User: Which surface does the binder cover on this target, a bacterial Na+-translocating membrane potential-generating system MpsC domain-containing protein?

Target: MINEIKKNGKIIDELVTFFLKKKYHQLKMDLNYSQEKTIITIFLGKLTDREFDLIKECFSQKRDRAMEEYGWVLMGESEVSAELNLVGMCVDEFRMERIEEDFVMIELTRYH

Starting binder: QEEEEDVERAADEVASAPASLLLMVAEDEDDEISLSLEIIGDDDGDFVYYTLTVENDGEVIEVEYERRRR

Modelled complex:
Amino acid sequence: MINEIKKNGKIIDELVTFFLKKKYHQLKMDLNYSQEKTIITIFLGKLTDREFDLIKECFSQKRDRAMEEYGWVLMGESEVSAELNLVGMCVDEFRMERIEEDFVMIELTRYH
Amino acid sequence: QEEEEDVERAADEVASAPASLLLMVAEDEDDEISLSLEIIGDDDGDFVYYTLTVENDGEVIEVEYERRRR
């Protein structure tokens, strides 16, 4: 449990840092932890098509256990720019969609 | 210069606070924990306000921060 909580902390830290650097007007993030999995839901304001596609590409990677270990190490290491690719290495599923043309929702699922 | 340091410090607090609260409320492996973080920026995209709520089995911790703009 504690290791999974620490991993979730690293993911949230990376996500918040990345989106703050993008200077979004609004960011809402929900995390729901249970014994089997963690679901992170992110709500962003309106994105251009380019921004949407770039973010979607970062999360389209297949989770790879070898790369995942690398992702955990890098997320905790430095003050280098936050990267969504590191988060993508550590999650199992994603879903991303536009809501009413005004918002974007991203849902990340990580099985423990 | 001072304004940049305040923004960077506040961003570090917002980015690291969730991990701290999750560890504070976690007690056993069967826990179900909910966290909600909301950040509101101004027209320039600099954040102005955030709230962070963490809940474990009915116990709630809520934190609010407001940074005054010049």

Model: It covers the target's first helix and the neighbouring strand. The binder's helix lies along target Ile5, Gly9, Ile12, Val16 and Leu20, while its first strand pairs with the target backbone from His25 to Tyr33. All structures and binding outcomes here are predictions, untested by experiment.

User: What does p.Asp28Leu do? This binder loop aspartate only grazes target Met1.

Model: Computed binding goes down sharply, and the binder cannot be placed reliably. The loop may need a polar residue here, though so faint a contact explains little.

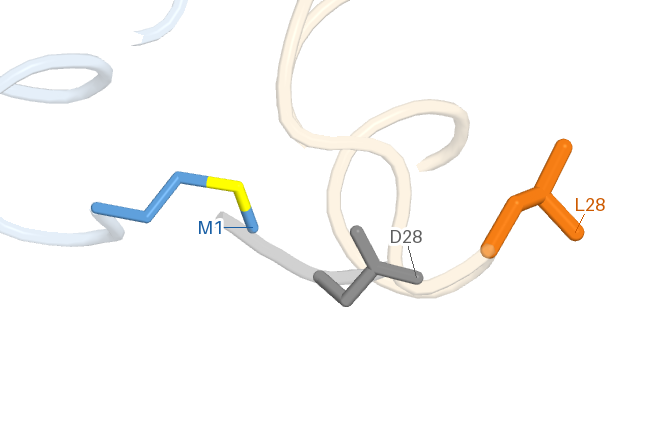
The p.Asp28Leu variant is laid onto the earlier pose near Met1, with the old side chain gray, the new one orange and target residues blue. Only one of the repeated predictions is pictured each time, with dashes for its possible hydrogen bonds; the discussion ignores those that don't recur across predictions.

User: Binder Phe47, in another loop, rests against target Leu20. How does p.Phe47Ile fare?

Model: It scores above the starting design and becomes the current lead. Isoleucine keeps the Leu20 contact, so a smaller, branched hydrophobic group may fit there more comfortably than a ring.

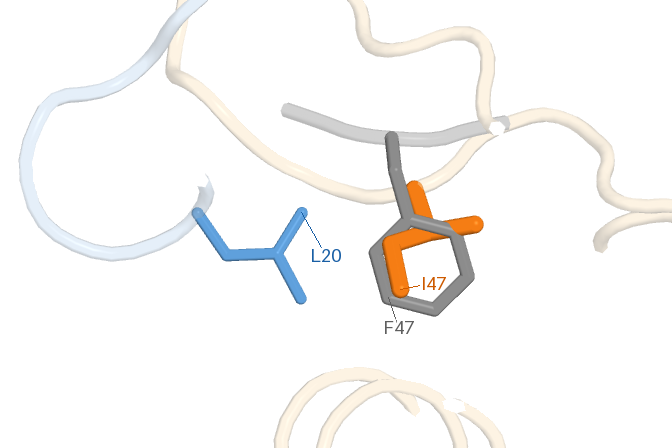
The p.Phe47Ile swap is shown with target Leu20.

User: And p.Leu35Ala? This binder strand leucine touches target Ile12 and Leu31, and shares a backbone hydrogen bond with Leu31.

Model: This candidate ranks worse. The backbone bond survives, but both side-chain contacts go, and binder Ala15 and Pro18 lose target Val16 and Ile12. Leucine probably fills hydrophobic space between the target's helix and strand.

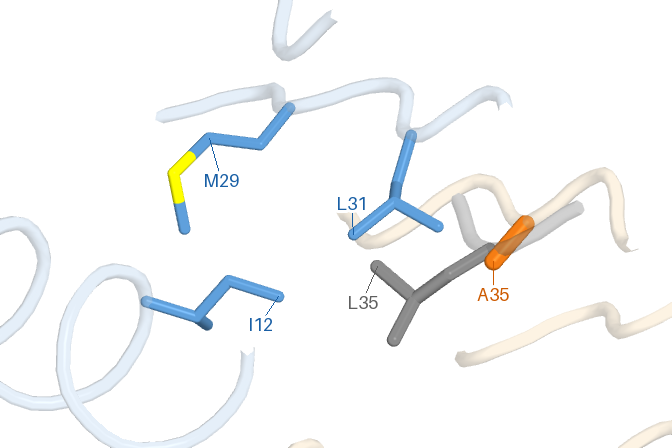
Target Ile12, Met29 and Leu31 accompany p.Leu35Ala.

User: What about p.Ala26Glu, where the binder loop meets target Ile5?

Model: The swap is expected to hurt. Glutamate only brushes Ile5, although binder Leu22 gains contact with target Asn8. A charged group likely suits this nonpolar neighbour poorly.

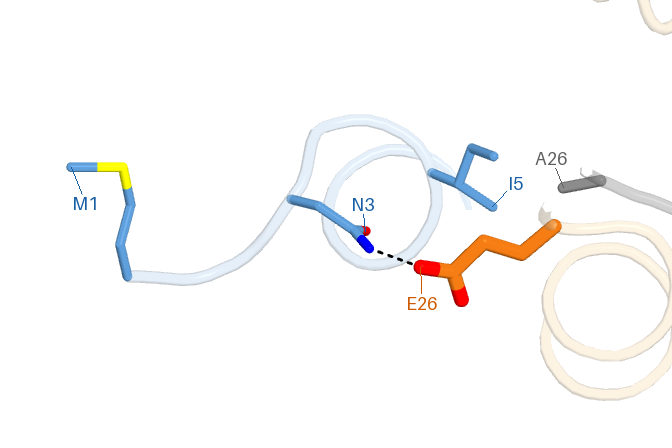
The p.Ala26Glu swap appears with target Met1, Asn3 and Ile5.

User: Binder Ile33 lies against target Tyr33 and pairs with its backbone. What happens with p.Ile33Met?

Model: Computed binding goes down. Methionine keeps both interactions and binder Asp43 gains a backbone hydrogen bond to target Lys23, but the binder helix loses target Val16 and Ile12. Isoleucine's particular shape may seat the strand better.

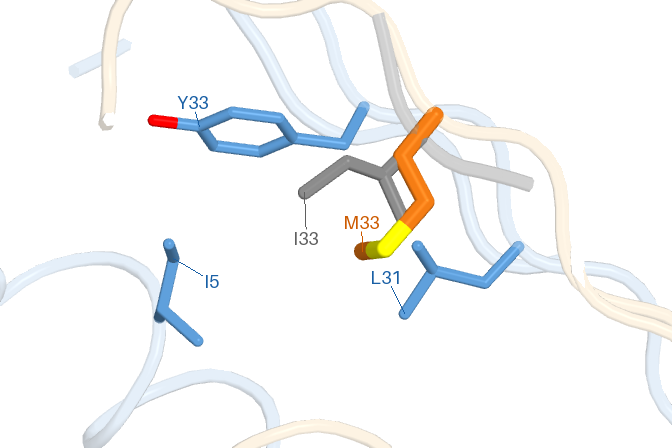
Target Ile5, Leu31 and Tyr33 are drawn around p.Ile33Met.

User: How about p.Ala19Gly? This binder helix alanine sits against target Gly9.

Model: It scores below the current lead. Glycine forms a backbone hydrogen bond to target Asp13, and binder Leu22 and Asp43 gain contacts, but side-chain packing against target Gly9, Ile12, Val16 and Leu27 is lost. Alanine's methyl probably fills the hollow at Gly9 and steadies the binder helix.

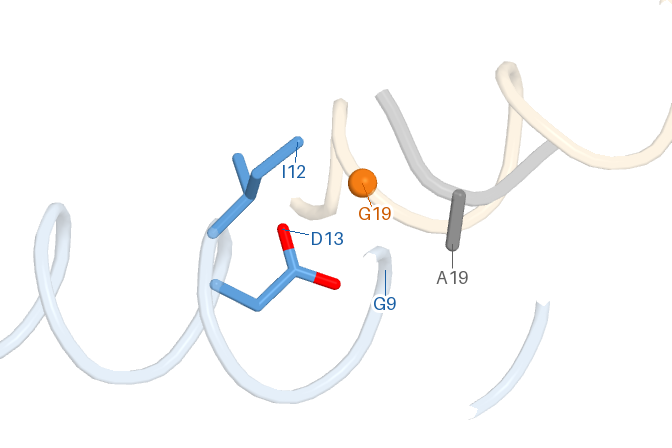
The p.Ala19Gly swap is shown with target Gly9, Ile12 and Asp13.

User: Next is p.Glu32Tyr, at a binder loop residue touching target Ser34.

Model: That ranks worse. Tyrosine still touches Ser34, while binder Ala15 loses target Val16. The ring finds no new partner, but the contacts offer no clear cause.

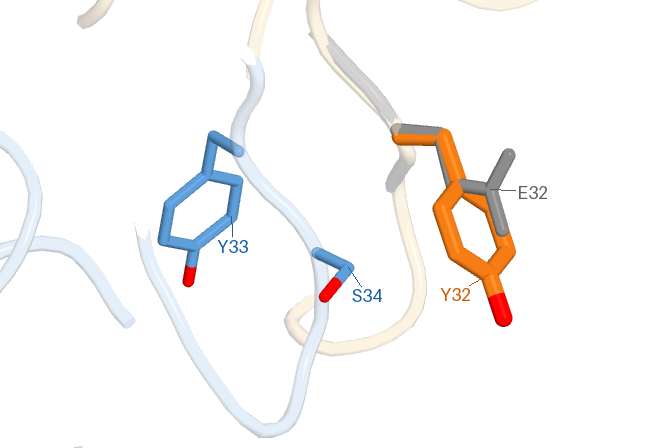
Target Tyr33 and Ser34 appear beside p.Glu32Tyr.

User: Binder Glu29, in the same loop, skims target Met1, Tyr33 and Gln35. What does p.Glu29Gln change?

Model: Computed binding falls. Glutamine retains only a faint touch on target Tyr33, and binder Ala15 loses target Val16. The negative charge may matter, though no salt bridge with the target accounts for it.

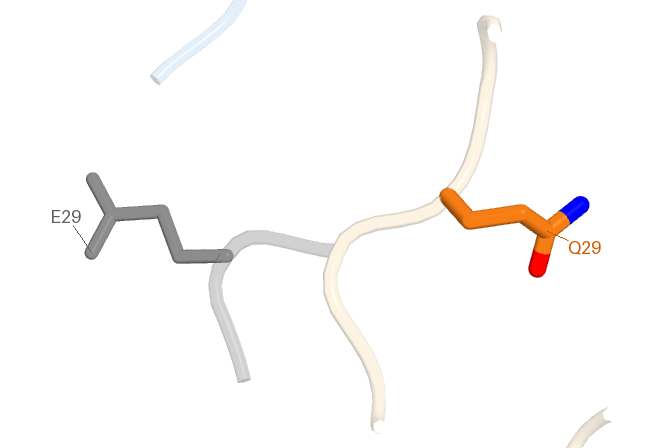
For p.Glu29Gln, the old binder is laid onto the new pose, with no target residue close enough to draw.

User: And p.Ile39Val? This binder strand isoleucine contacts target Leu20 and Leu27, and bonds to the Leu27 backbone.

Model: It is expected to hurt. Valine keeps the bond and Leu20, but trades the Leu27 side chain for target Val16. Binder Asp43 gains a bond to target Lys23, while Ala15 and Pro18 lose their hold on target Val16 and Ile12. Isoleucine's extra carbon probably helps bridge the target's helix and strand.

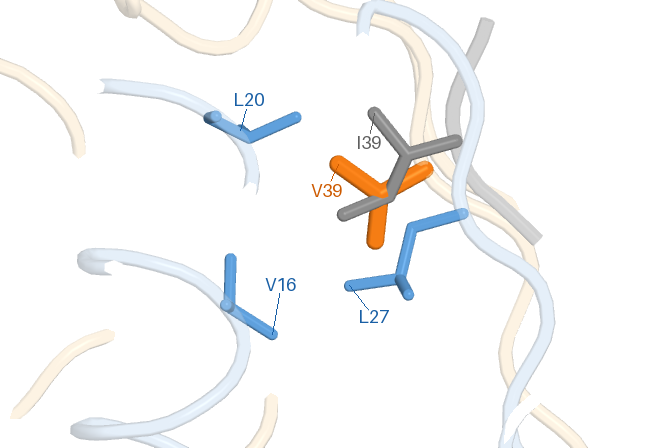
The p.Ile39Val swap is shown with target Val16, Leu20 and Leu27.

User: What of p.Leu35Val, at the binder leucine touching target Ile12 and Leu31?

Model: The candidate scores below the current lead. Valine keeps the Leu31 contact and backbone bond, and binder Asp43 bonds to target Lys23, but neither valine nor binder Pro18 reaches target Ile12. Like alanine, it seems too short.

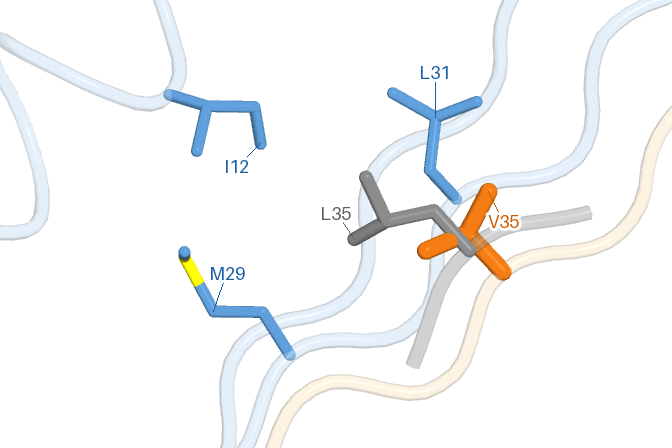
Target Ile12, Met29 and Leu31 are drawn with p.Leu35Val.

User: How does p.Ile33Val do, where the binder strand pairs with target Tyr33 and leans on it?

Model: It ranks worse. Both interactions persist, so the contacts don't explain why. With methionine also behind, isoleucine's combination of size and branching appears preferred.

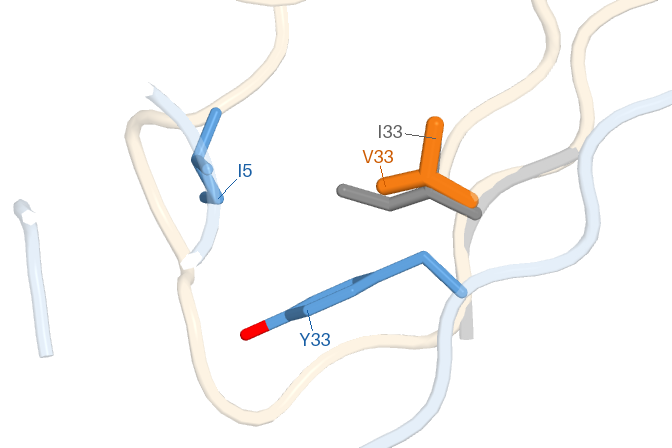
The p.Ile33Val swap appears with target Ile5 and Tyr33.

User: Binder helix residue Leu22 lightly touches target Ile5, Asn8, Gly9, Ile12 and Leu31. What follows from p.Leu22Ile?

Model: Computed binding goes down. Isoleucine grazes just Ile5 and Ile12, and binder Ala15, Pro18 and Ile39 lose packing with target Val16, Ile12 and Leu27. Leucine's shape may help settle the whole helix.

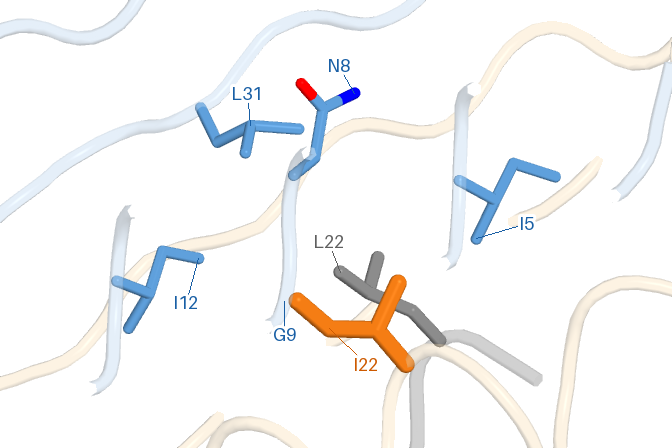
Target Ile5, Asn8, Gly9, Ile12 and Leu31 surround p.Leu22Ile.

User: And p.Leu22Glu, replacing that same lightly touching leucine?

Model: It scores far below the current lead, with no dependable binding arrangement predicted. Burying a charge in this largely hydrophobic patch is probably costly.

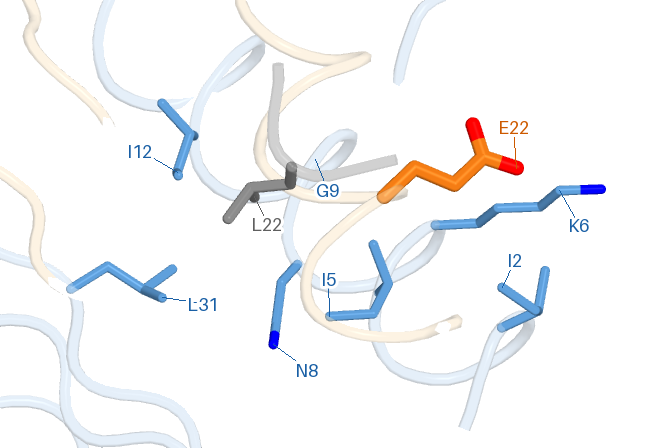
The p.Leu22Glu variant is laid onto the earlier pose near target Ile2, Ile5, Lys6, Asn8, Gly9, Ile12 and Leu31.

User: What about p.Leu22Ala there?

Model: This is expected to hurt. Alanine makes no consistent contact with the target, and the binder helix again loses target Val16 and Ile12. Together, these swaps suggest that leucine's reach, shape and nonpolar character all count.

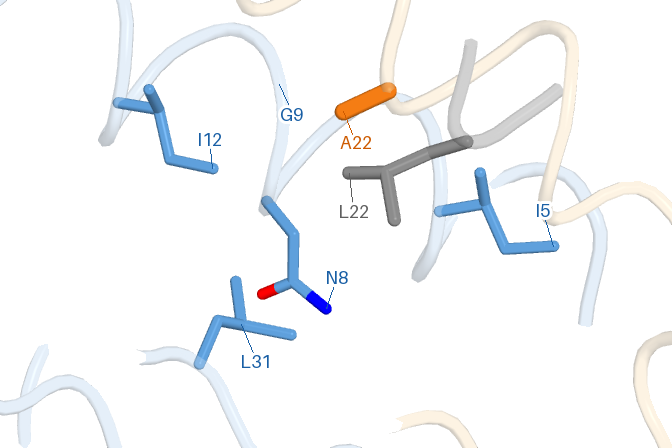
The p.Leu22Ala swap is shown with target Ile5, Asn8, Gly9, Ile12 and Leu31.

User: In the current lead, binder helix residue Ala11 just grazes target Leu20. How does p.Ala11Ile fare?

Model: Computed binding goes up, making this the current lead, with Ile47 carried forward. Isoleucine nestles against target Leu20 and Lys21, probably covering nonpolar surface, including lysine's hydrocarbon stem, that alanine leaves open.

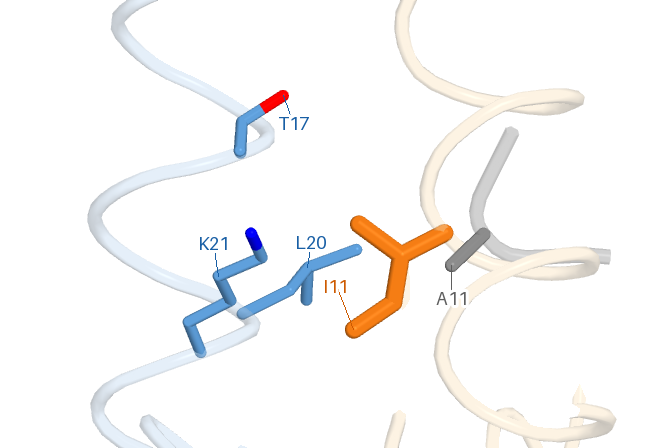
Target Thr17, Leu20 and Lys21 appear with p.Ala11Ile.

User: Binder Ala26 now rests against target Met1. What does p.Ala26Glu do in this setting?

Model: It ranks far worse. Glutamate holds no lasting target contact, and binder Leu23 loses target Ile5, although binder Ser34 hydrogen-bonds to target Asn32. In both settings, a larger, charged residue seems ill suited to this nonpolar corner.

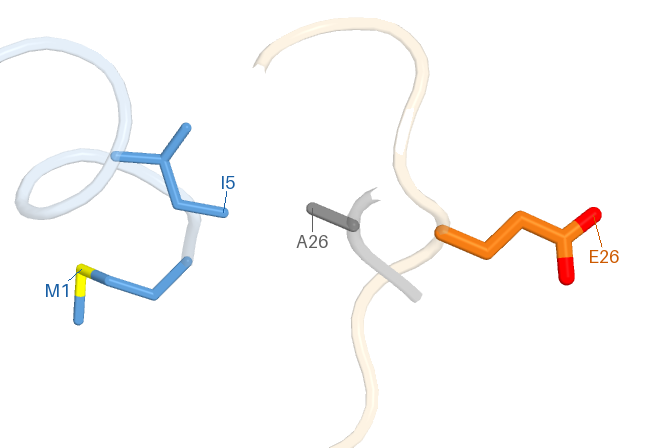
The p.Ala26Glu swap is drawn with target Met1 and Ile5.

User: And p.Asp31Lys? This binder loop aspartate also touches target Met1.

Model: It scores below the current lead. Lysine leaves Met1 and only skims target Tyr33, while binder Glu8 gains a salt bridge to target Lys21. Reversing the charge may unsettle the loop's fit at the target's amino terminus.

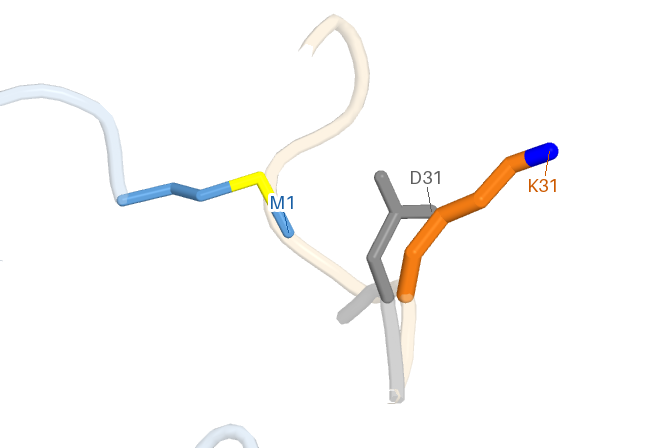
Target Met1 is shown beside p.Asp31Lys.

User: What about p.Val54Leu? This valine, on the binder's second strand, has no regular contact with the target.

Model: Computed binding drops. Leucine also stays clear of the target. Binder Ala15 and Ser34 gain contacts with target Thr17 and Asn32, but binder Leu23 loses target Ile5, and Leu35 loses its packing against target Ile12 and Leu31. Extra bulk within the binder may displace those residues.

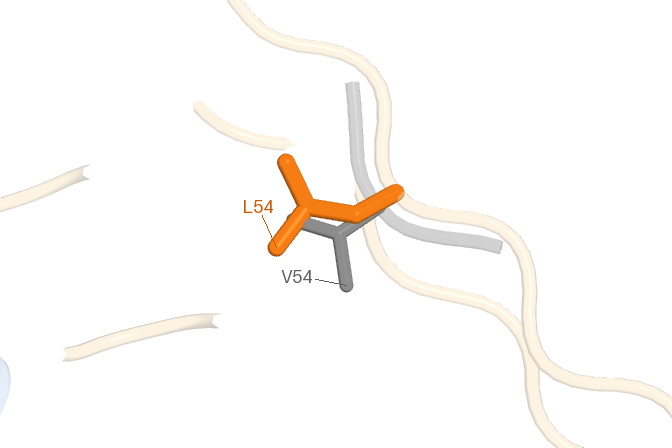
The p.Val54Leu swap is shown, with no target residue close enough to draw.

User: Which design is best overall?

Model: The one carrying p.Ala11Ile/p.Phe47Ile ranks far better than the start, and its interface is predicted with confidence.

Final binder: QEEEEDVERAIDEVASAPASLLLMVAEDEDDEISLSLEIIGDDDGDIVYYTLTVENDGEVIEVEYERRRR

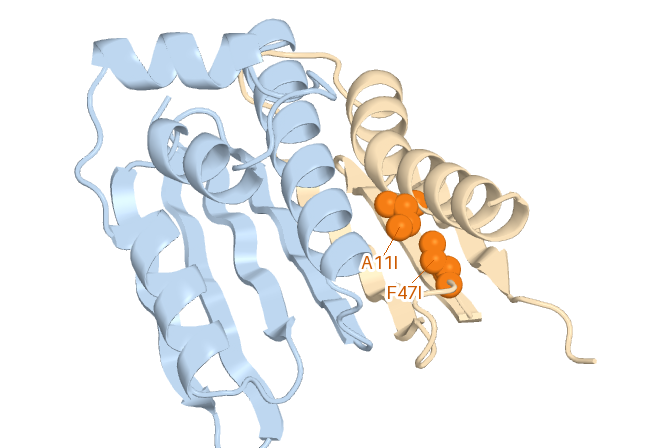
The final complex shows the target in pale blue, the binder in pale orange and the changed side chains as orange spheres.

User: What does this target want from a binder?

Model: The predictions favor a paired strand and a helix sharing a hydrophobic seam. Binder Ile33, Leu35, Leu37, Ile39 and Gly41 make backbone bonds to target Tyr33, Leu31, Met29, Leu27 and His25. Side chains matter too: isoleucine at binder position 33 for Tyr33, leucine at 35 for Ile12 and Leu31, and isoleucine at 39 for Leu20 and Leu27.

Around target Leu20, branched hydrophobic residues at binder positions 11 and 47 are favored. Along the binder helix, Ala15, Pro18 and Leu23 cover target Val16, Ile12 and Ile5, with alanine preferred at 19, facing Gly9, and leucine at 22.

The predictions argue against shortening the strand's hydrophobic side chains, putting glutamate at binder position 22 or 26, or enlarging Val54. They also favor keeping the binder's acidic Asp28, Glu29, Asp31 and Glu32, even where their contacts look faint.